# Changing a minibinder against YigI

The target was the medium/long-chain acyl-CoA thioesterase YigI from Pseudomonadota.

Target sequence: MNNKPDRLSLEEIQANFDKSPSISTLGLQALSLDYEAAEITVRMPLNPSLERVAGTKQFHGGPIASFVDTVGDYAIGMLLGGGVPTINIRIDYLKPAVGDALTAVARVRRTGRTVTVVDIDVMNEQDQLVAMGRGTYATLVG

Starting binder sequence: DEAIIAFLRRALAAMAEQGLDEDDDDFWLASRALRFAEEHGPDDSKMFSYLILFLMQSPAYARELARELEPYPDADSENGAALFRFLRRYQ

Predicted starting complex, target first:
Amino acid sequence: MNNKPDRLSLEEIQANFDKSPSISTLGLQALSLDYEAAEITVRMPLNPSLERVAGTKQFHGGPIASFVDTVGDYAIGMLLGGGVPTINIRIDYLKPAVGDALTAVARVRRTGRTVTVVDIDVMNEQDQLVAMGRGTYATLVG
Amino acid sequence: DEAIIAFLRRALAAMAEQGLDEDDDDFWLASRALRFAEEHGPDDSKMFSYLILFLMQSPAYARELARELEPYPDADSENGAALFRFLRRYQ
Repeated sequence: MNNKPDRLSLEEIQANFDKSPSISTLGLQALSLDYEAAEITVRMPLNPSLERVAGTKQFHGGPIASFVDTVGDYAIGMLLGGGVPTINIRIDYLKPAVGDALTAVARVRRTGRTVTVVDIDVMNEQDQLVAMGRGTYATLVG
Repeated sequence: DEAIIAFLRRALAAMAEQGLDEDDDDFWLASRALRFAEEHGPDDSKMFSYLILFLMQSPAYARELARELEPYPDADSENGAALFRFLRRYQ
């Protein structure tokens, strides 16, 4: 059997979301990818552990930060065949994230030998921007 | 096949004339794309990844490659088809 894949398929990304102890708590659903745009779209459905206050259906900022970090990682990871370490993330929380799910779209902005920069937008079900972030990842290719 | 390798060699030569080397991120991306193309052939997925990343952040080179490959022949592979879809943005 071959070693590391050249790229990650949508199914491989979903499997990685499901097997990670930390990431699996978010319940992420990989919706689509576009290798040509270096872009991935992921959904985070609400569950009680993600609420800021029980019963409000408002996502806590912590899960949103984990969501941004993870989706940003796979925007470059899908092209490189695996996830890469996070150096930094910045998140602006723009609107209370209320609803049954959030959707993140991450797109690679620039890749270099040591550092990759990714932009991430988080939308609610009404396509309103509730958070946005930028992730800086270590480009680990050997 | 040969067109992409020749393009990458010309791009790297032009960047080298500007004084760039593998410490420059664009040079590095093009260099890795070329390496995978030479070692594994033009249909290699890693070559495609590095080529796309290079072209996305170097629009002038993307326009140059788009012009050189017109009219686009039928792609022999999914990676080739994806490259042609990408380059149409620069026509």

Every structure and effect on binding described here was computed from models of the complex, not measured.

## Round 1: R85→D + R89→F

In the binder's helix 5, R85 formed a salt bridge with target E36, while R89 grazed target D34, E36 and A37. Bearing R85→D + R89→F, the binder was predicted to bind less strongly. F89 found no lasting contact, and D85 put a negative charge beside target E36, probably replacing attraction with repulsion. The starting design remained the running best.

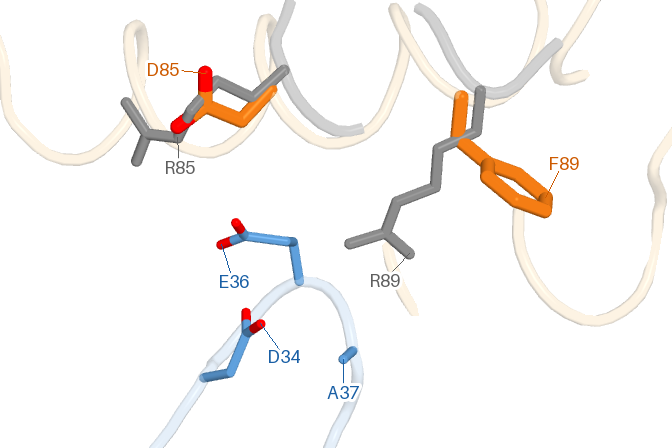
R85→D + R89→F near target D34, E36 and A37, with old side chains gray, new ones orange and target residues blue. In every panel, a dashed line is a polar contact in that particular model; the text counts only contacts that most of the models share.

## Round 2: Y50→A + Q57→M

In binder helix 3, Y50 rested on target L80, while Q57 lay against target R110 and hydrogen-bonded to the T111 backbone. The changes hurt predicted binding badly and were dropped. The binder could not be placed reliably. Alanine removes most of a hydrophobic surface and methionine lacks glutamine's amide, so either could have been responsible.

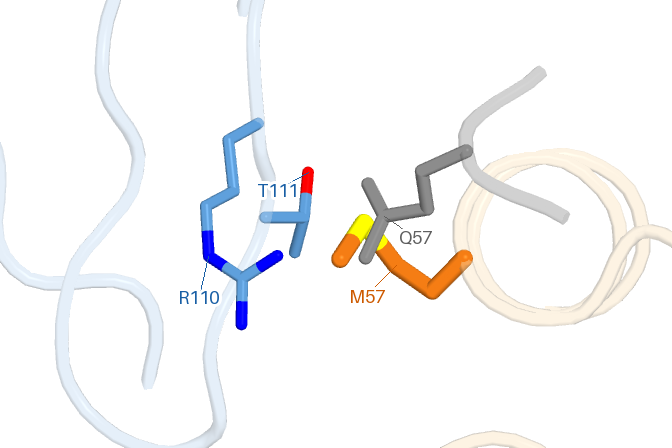
Q57→M beside target R110 and T111.

## Round 3: L29→S + F48→R + S49→P

Binder L29, in helix 2, touched target T111. In helix 3, F48 brushed target R7, Y35 and E36, and S49 sat against target L79, hydrogen-bonding to its backbone. Following these changes, the complex showed severely impaired binding in the prediction, and they were discarded. No dependable arrangement emerged. Proline lacks serine's hydroxyl and distorts helices, making it a plausible culprit, though the other changes also removed hydrophobic side chains.

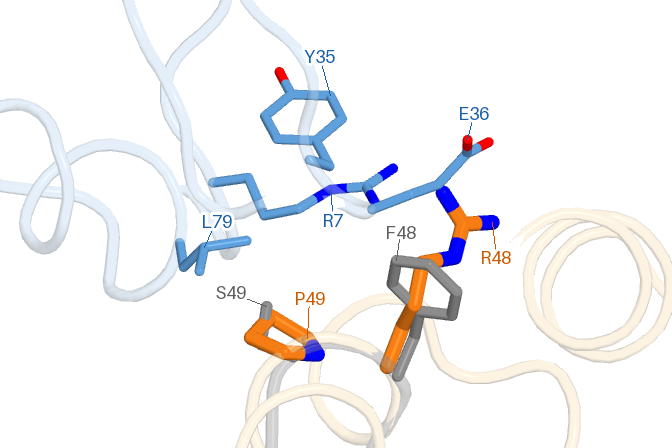
F48→R + S49→P, overlaid on the earlier design's pose, with target R7, Y35, E36 and L79.

## Round 4: K46→R + I52→R

Along binder helix 3, K46 leaned on target D6 and I52 on target E36. Predicted affinity fell sharply relative to the running best, which was retained. The model gave no trustworthy placement. Arginines near acidic residues might look attractive, but their long side chains may not have fitted here.

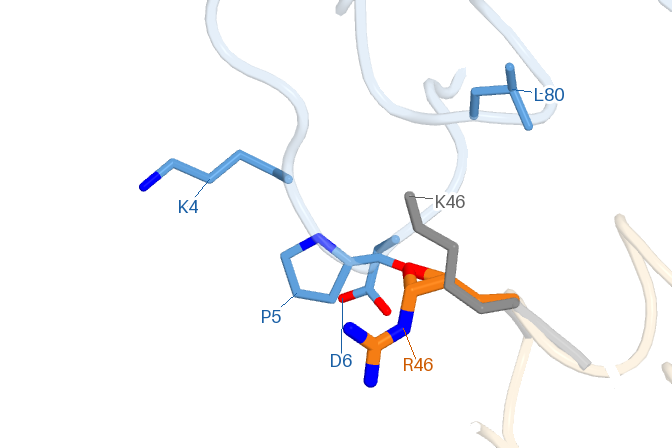
K46→R with target K4, P5, D6 and L80.

## Round 5: S45→D + M56→R

Near opposite ends of binder helix 3, S45 touched target D6 and R7, and M56 touched target A37 and A38. Following S45→D + M56→R, predicted binding was enhanced, and this became the running best.

D45 added a salt bridge to target R7. R56 kept the alanine contacts, reached target R107 and hydrogen-bonded to the target backbone at A37 and V108. Arginine suits such a site because its stem can pack while its tip donates hydrogen bonds. These gains apparently outweighed the like charges now nearby, target D6 for D45 and target R107 for R56.

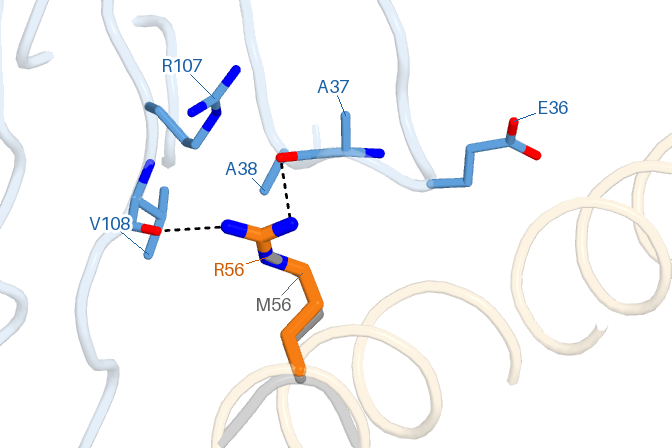
M56→R among target E36, A37, A38, R107 and V108.

## Round 6: D25→L + Q57→W

Binder D25, in helix 2, touched target G112, formed a salt bridge with R110 and hydrogen-bonded to the R113 backbone. Binder Q57 met target R110 and the T111 backbone. With D25→L + Q57→W, the binder was expected to bind far less strongly, and neither change was kept. Its position became uncertain, perhaps because large hydrophobic groups could not reproduce the polar bonds to this stretch of target.

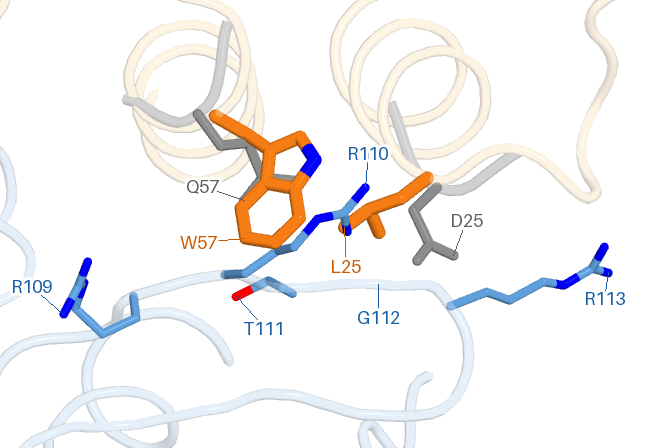
D25→L + Q57→W, overlaid on the earlier design's pose, with target R109 through R113.

## Round 7: F48→L + R56→E

Binder F48 now rested on target Y35, while R56 held the target's A37, A38, R107 and V108. This pair did great harm to predicted binding and was set aside. L48 only skimmed target R7, E56 made no lasting contact, and binder L53 lost target I76. Although glutamate complements target R107 in charge, it cannot donate hydrogen bonds to backbone carbonyls, which may have mattered more.

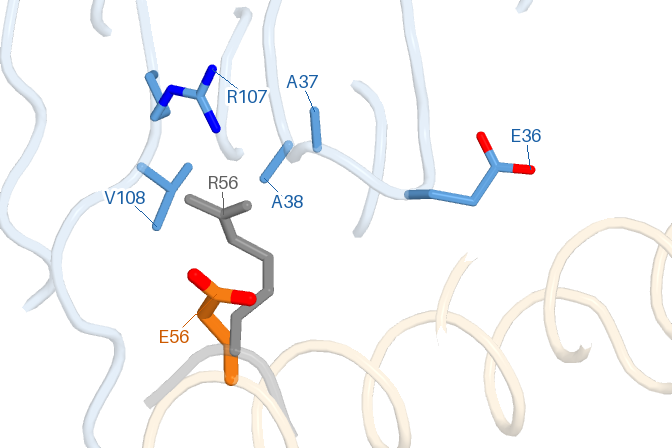
R56→E with target E36, A37, A38, R107 and V108.

## Round 8: D26→Y + R32→W + N79→L

In binder helix 2, D26 formed a salt bridge with target R110 and R32 touched target V141. In helix 5, N79 hydrogen-bonded to target R7. The altered complex showed much weaker computed binding, so the running best stood.

Y26 and L79 of the binder scarcely reached their former partners. Binder W32 and F36 met target N2 and K4, while binder L29 lost target T111. New contacts at the target's N-terminus apparently could not repay those losses.

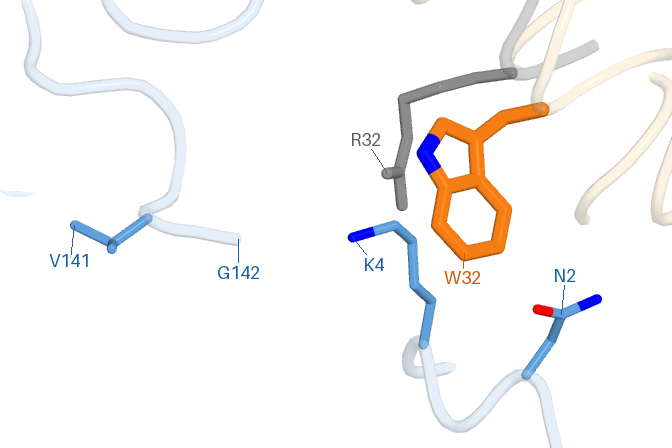
R32→W with target N2, K4, V141 and G142.

## Round 9: F36→R + G80→R

Neither binder F36, in helix 2, nor G80, in helix 5, had a persistent target contact. Predicted affinity increased over the running best, and both changes were carried forward. Binder R36 formed a salt bridge with target D6, while R80 stayed off the interface. The new charge pair was the likeliest reason, though it was not tested alone. Contacts from binder W28 and R32 to target V141 disappeared, suggesting they were dispensable.

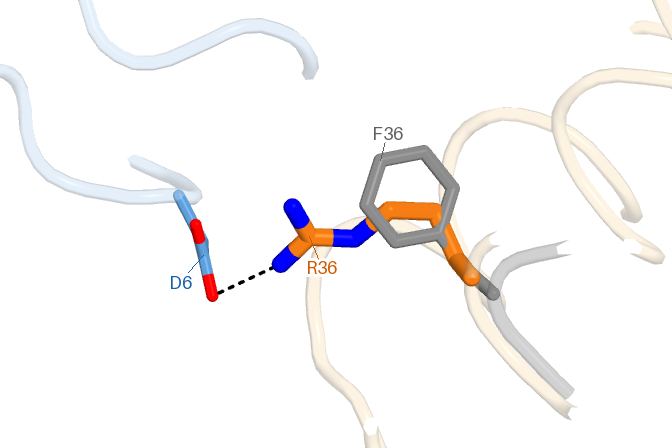
F36→R beside target D6.

## Round 10: E17→A + F84→L

Binder E17, in helix 1, and F84, in helix 5, made no regular contact with the target. Following E17→A + F84→L, predicted binding was essentially unaltered, and the running best stayed. Neither replacement engaged the target, consistent with tolerant positions outside the interface.

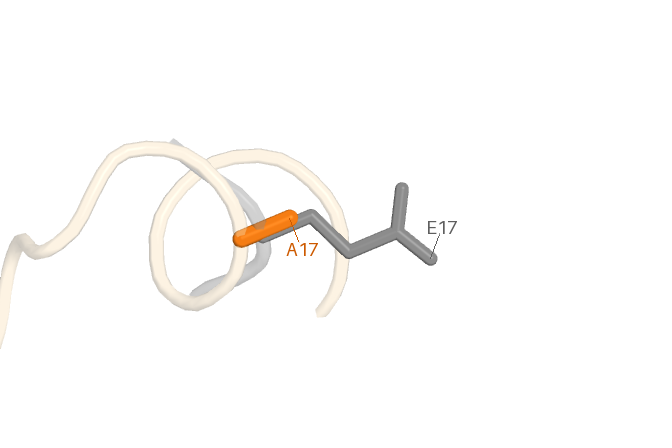
E17→A, with no target residue close enough to be drawn.

## Round 11: D23→L + D25→E

Binder loop residue D23 formed a salt bridge with target R113, while D25 engaged target R110, G112 and the R113 backbone. Bearing D23→L + D25→E, the binder bound less strongly in the model, and the pair was dropped.

L23 lost contact. E25 kept the salt bridge to target R110 and added contact with T111, but lost the backbone hydrogen bond. Releasing both holds on target R113 probably explained the decline. Preserving a charge need not preserve its geometry.

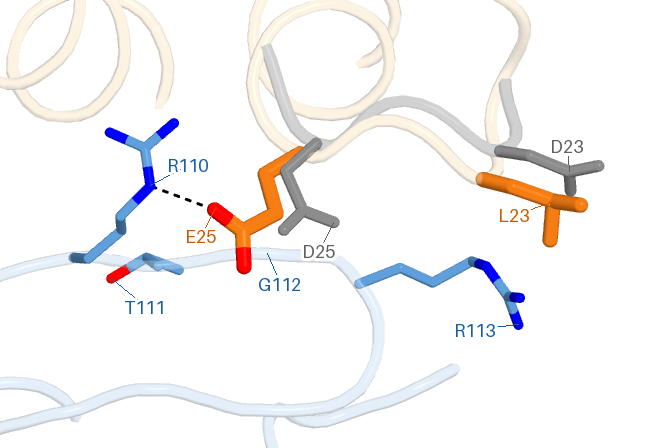
D23→L + D25→E with target R110, T111, G112 and R113.

## Round 12: R36→L + L65→F

Binder R36 paired with target D6, whereas L65, in helix 4, lay outside the interface. The changes hurt predicted binding and were not adopted. Neither new residue held the target. Losing the salt bridge supported the reading of round 9, although F65 might also have disturbed the binder's fold.

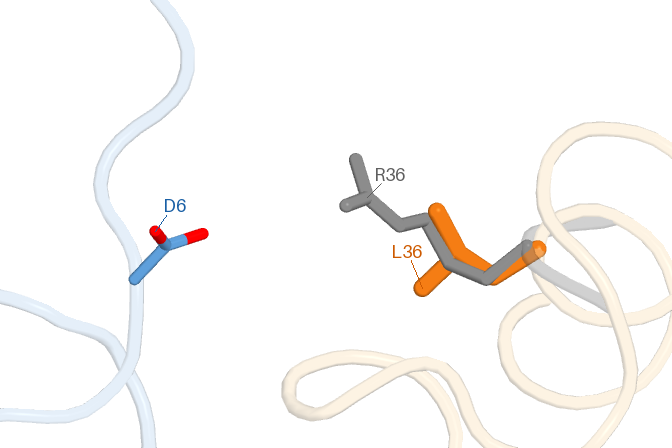
R36→L near target D6.

## Round 13: E22→W + D25→Y

Binder loop residue E22 lightly touched target R113, and D25 retained its bonds to target R110 and the R113 backbone. Following E22→W + D25→Y, modelled binding was greatly impaired, leaving the running best in place. No convincing complex emerged. Aromatic rings may have crowded this site while removing negative charge beside the target's arginines.

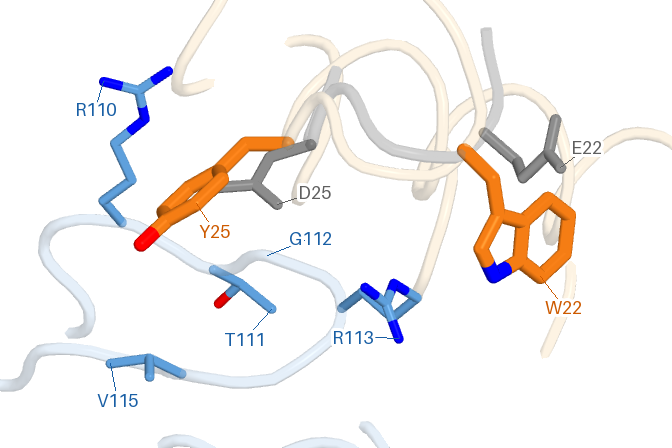
E22→W + D25→Y with target R110, T111, G112, R113 and V115.

## Round 14: S49→M + N79→D

Binder S49 hydrogen-bonded to the backbone of target L79, and binder N79 to target R7. Expected affinity dropped steeply against the running best, and both changes were discarded. The binder's placement was unreliable. Aspartate could in principle pair with target R7, so suspicion fell on methionine, which is larger than serine and, like the earlier proline, lacks its hydroxyl.

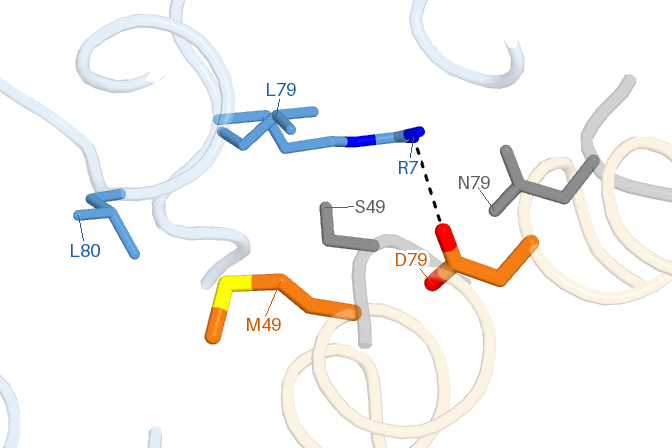
S49→M + N79→D with target R7, L79 and L80.

## Round 15: D44→N + A75→G + F84→L

Binder loop residue D44 sat near the like charge of target D6, while A75, in another loop, and F84 had no sustained target contact. Following these changes, computed binding was enhanced, and all were taken into the running best.

N44 hydrogen-bonded to target D6, while G75 and L84 stayed off the interface. Turning repulsion into a hydrogen bond with a similarly sized side chain was the likeliest benefit, especially as F84→L had appeared in a neutral pair earlier. Elsewhere, binder R56 gained a hydrogen bond to the target E36 backbone, and binder D26 bridged to target R110 as D25 let go. Binder R85 lost its salt bridge to target E36, suggesting that bond was not essential.

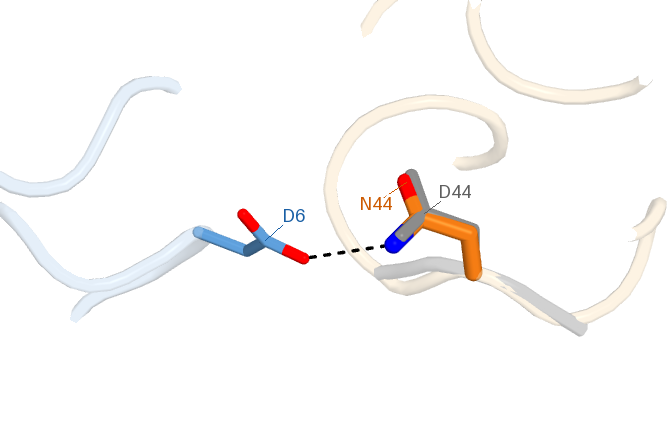
D44→N beside target D6.

## Round 16: D25→Y + D45→I + L53→Q

Binder D25 met target G112 and the R113 backbone, and D45 paired with target R7. Binder L53, midway along helix 3, nestled against target I76, L79 and T111. With these changes, the binder was predicted to bind much less strongly, and none was kept. It had no well-defined position. Removing polar anchors and putting an amide into a hydrophobic patch could each have contributed.

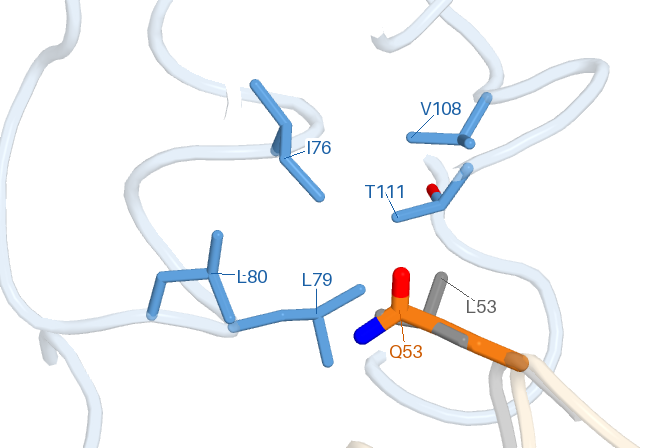
L53→Q, overlaid on the earlier design's pose, with target I76, L79, L80, V108 and T111.

## Round 17: I52→V + L53→Y + F86→Y

Binder I52 and F86 both lay against target E36, and L53 occupied the patch around target I76. This combination badly hurt predicted binding and was rejected. V52 and Y86 still touched target E36. Y53 lost target I76 but reached L80 and V108, while binder D45 lost its salt bridge to target R7. The larger ring may have shifted helix 3, so touching more residues did not mean fitting better.

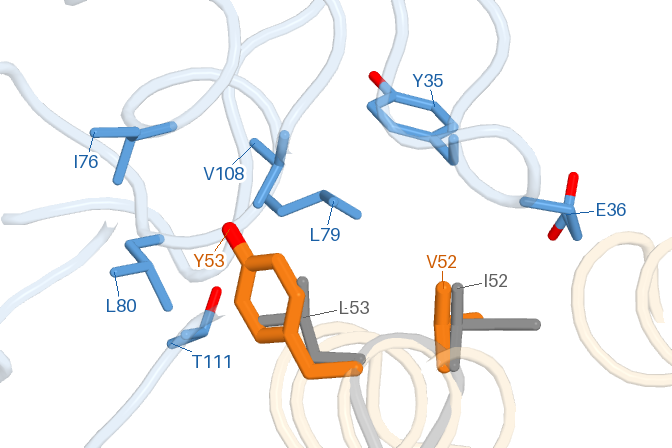
I52→V + L53→Y with target Y35, E36, I76, L79, L80, V108 and T111.

## Round 18: E22→W + D26→W + K46→W

The backbone of binder E22 hydrogen-bonded to target R113, D26 paired with target R110, and K46 touched target D6 and L80. Following these changes, the complex showed far poorer predicted binding, and the running best was retained. The model could not settle the binder's position, possibly because bulky tryptophans displaced charges that complemented the target.

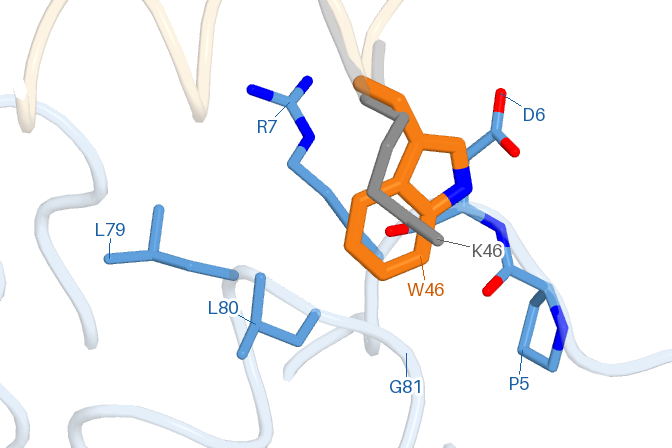
K46→W, overlaid on the earlier design's pose, with target P5, D6, R7, L79, L80 and G81.

## The final design

The best design overall came from round 15 and carried F36→R + D44→N + S45→D + M56→R + A75→G + G80→R + F84→L. Its interface was modelled with confidence, and its predicted binding was far better than the starting design's.

Final binder sequence: DEAIIAFLRRALAAMAEQGLDEDDDDFWLASRALRRAEEHGPDNDKMFSYLILFLRQSPAYARELARELEPYPDGDSENRAALLRFLRRYQ

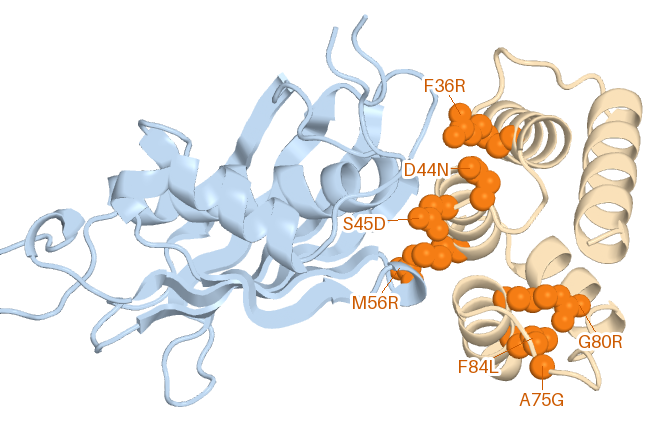
The whole final complex, with the target pale blue, the binder pale orange and side chains differing from the start as orange spheres.

## What this target wants from a binder

The predictions favored a closely fitted helix 3 against target I76, L79, L80 and T111. That meant a small hydrogen-bonding residue at binder position 49, an aromatic at 50, leucine at 53 and glutamine at 57. Arginine at 56 suited the target backbone around E36 and A37, while binder I52, A82 and F86 lay against target E36.

On either side, they favored matched polar groups. Target D6 took arginine at binder position 36 and neutral asparagine at 44, and target R7 took aspartate at 45 and asparagine at 79. Target R110 through R113 suited aspartates at binder positions 23, 25 and 26, with W28 and L29 alongside.

The predictions disfavored replacing those aspartates with hydrophobic residues, enlarging binder positions 49, 52 or 53, and placing acids at 56 or 85. Because changes always came in groups, these preferences for individual positions remain inferences.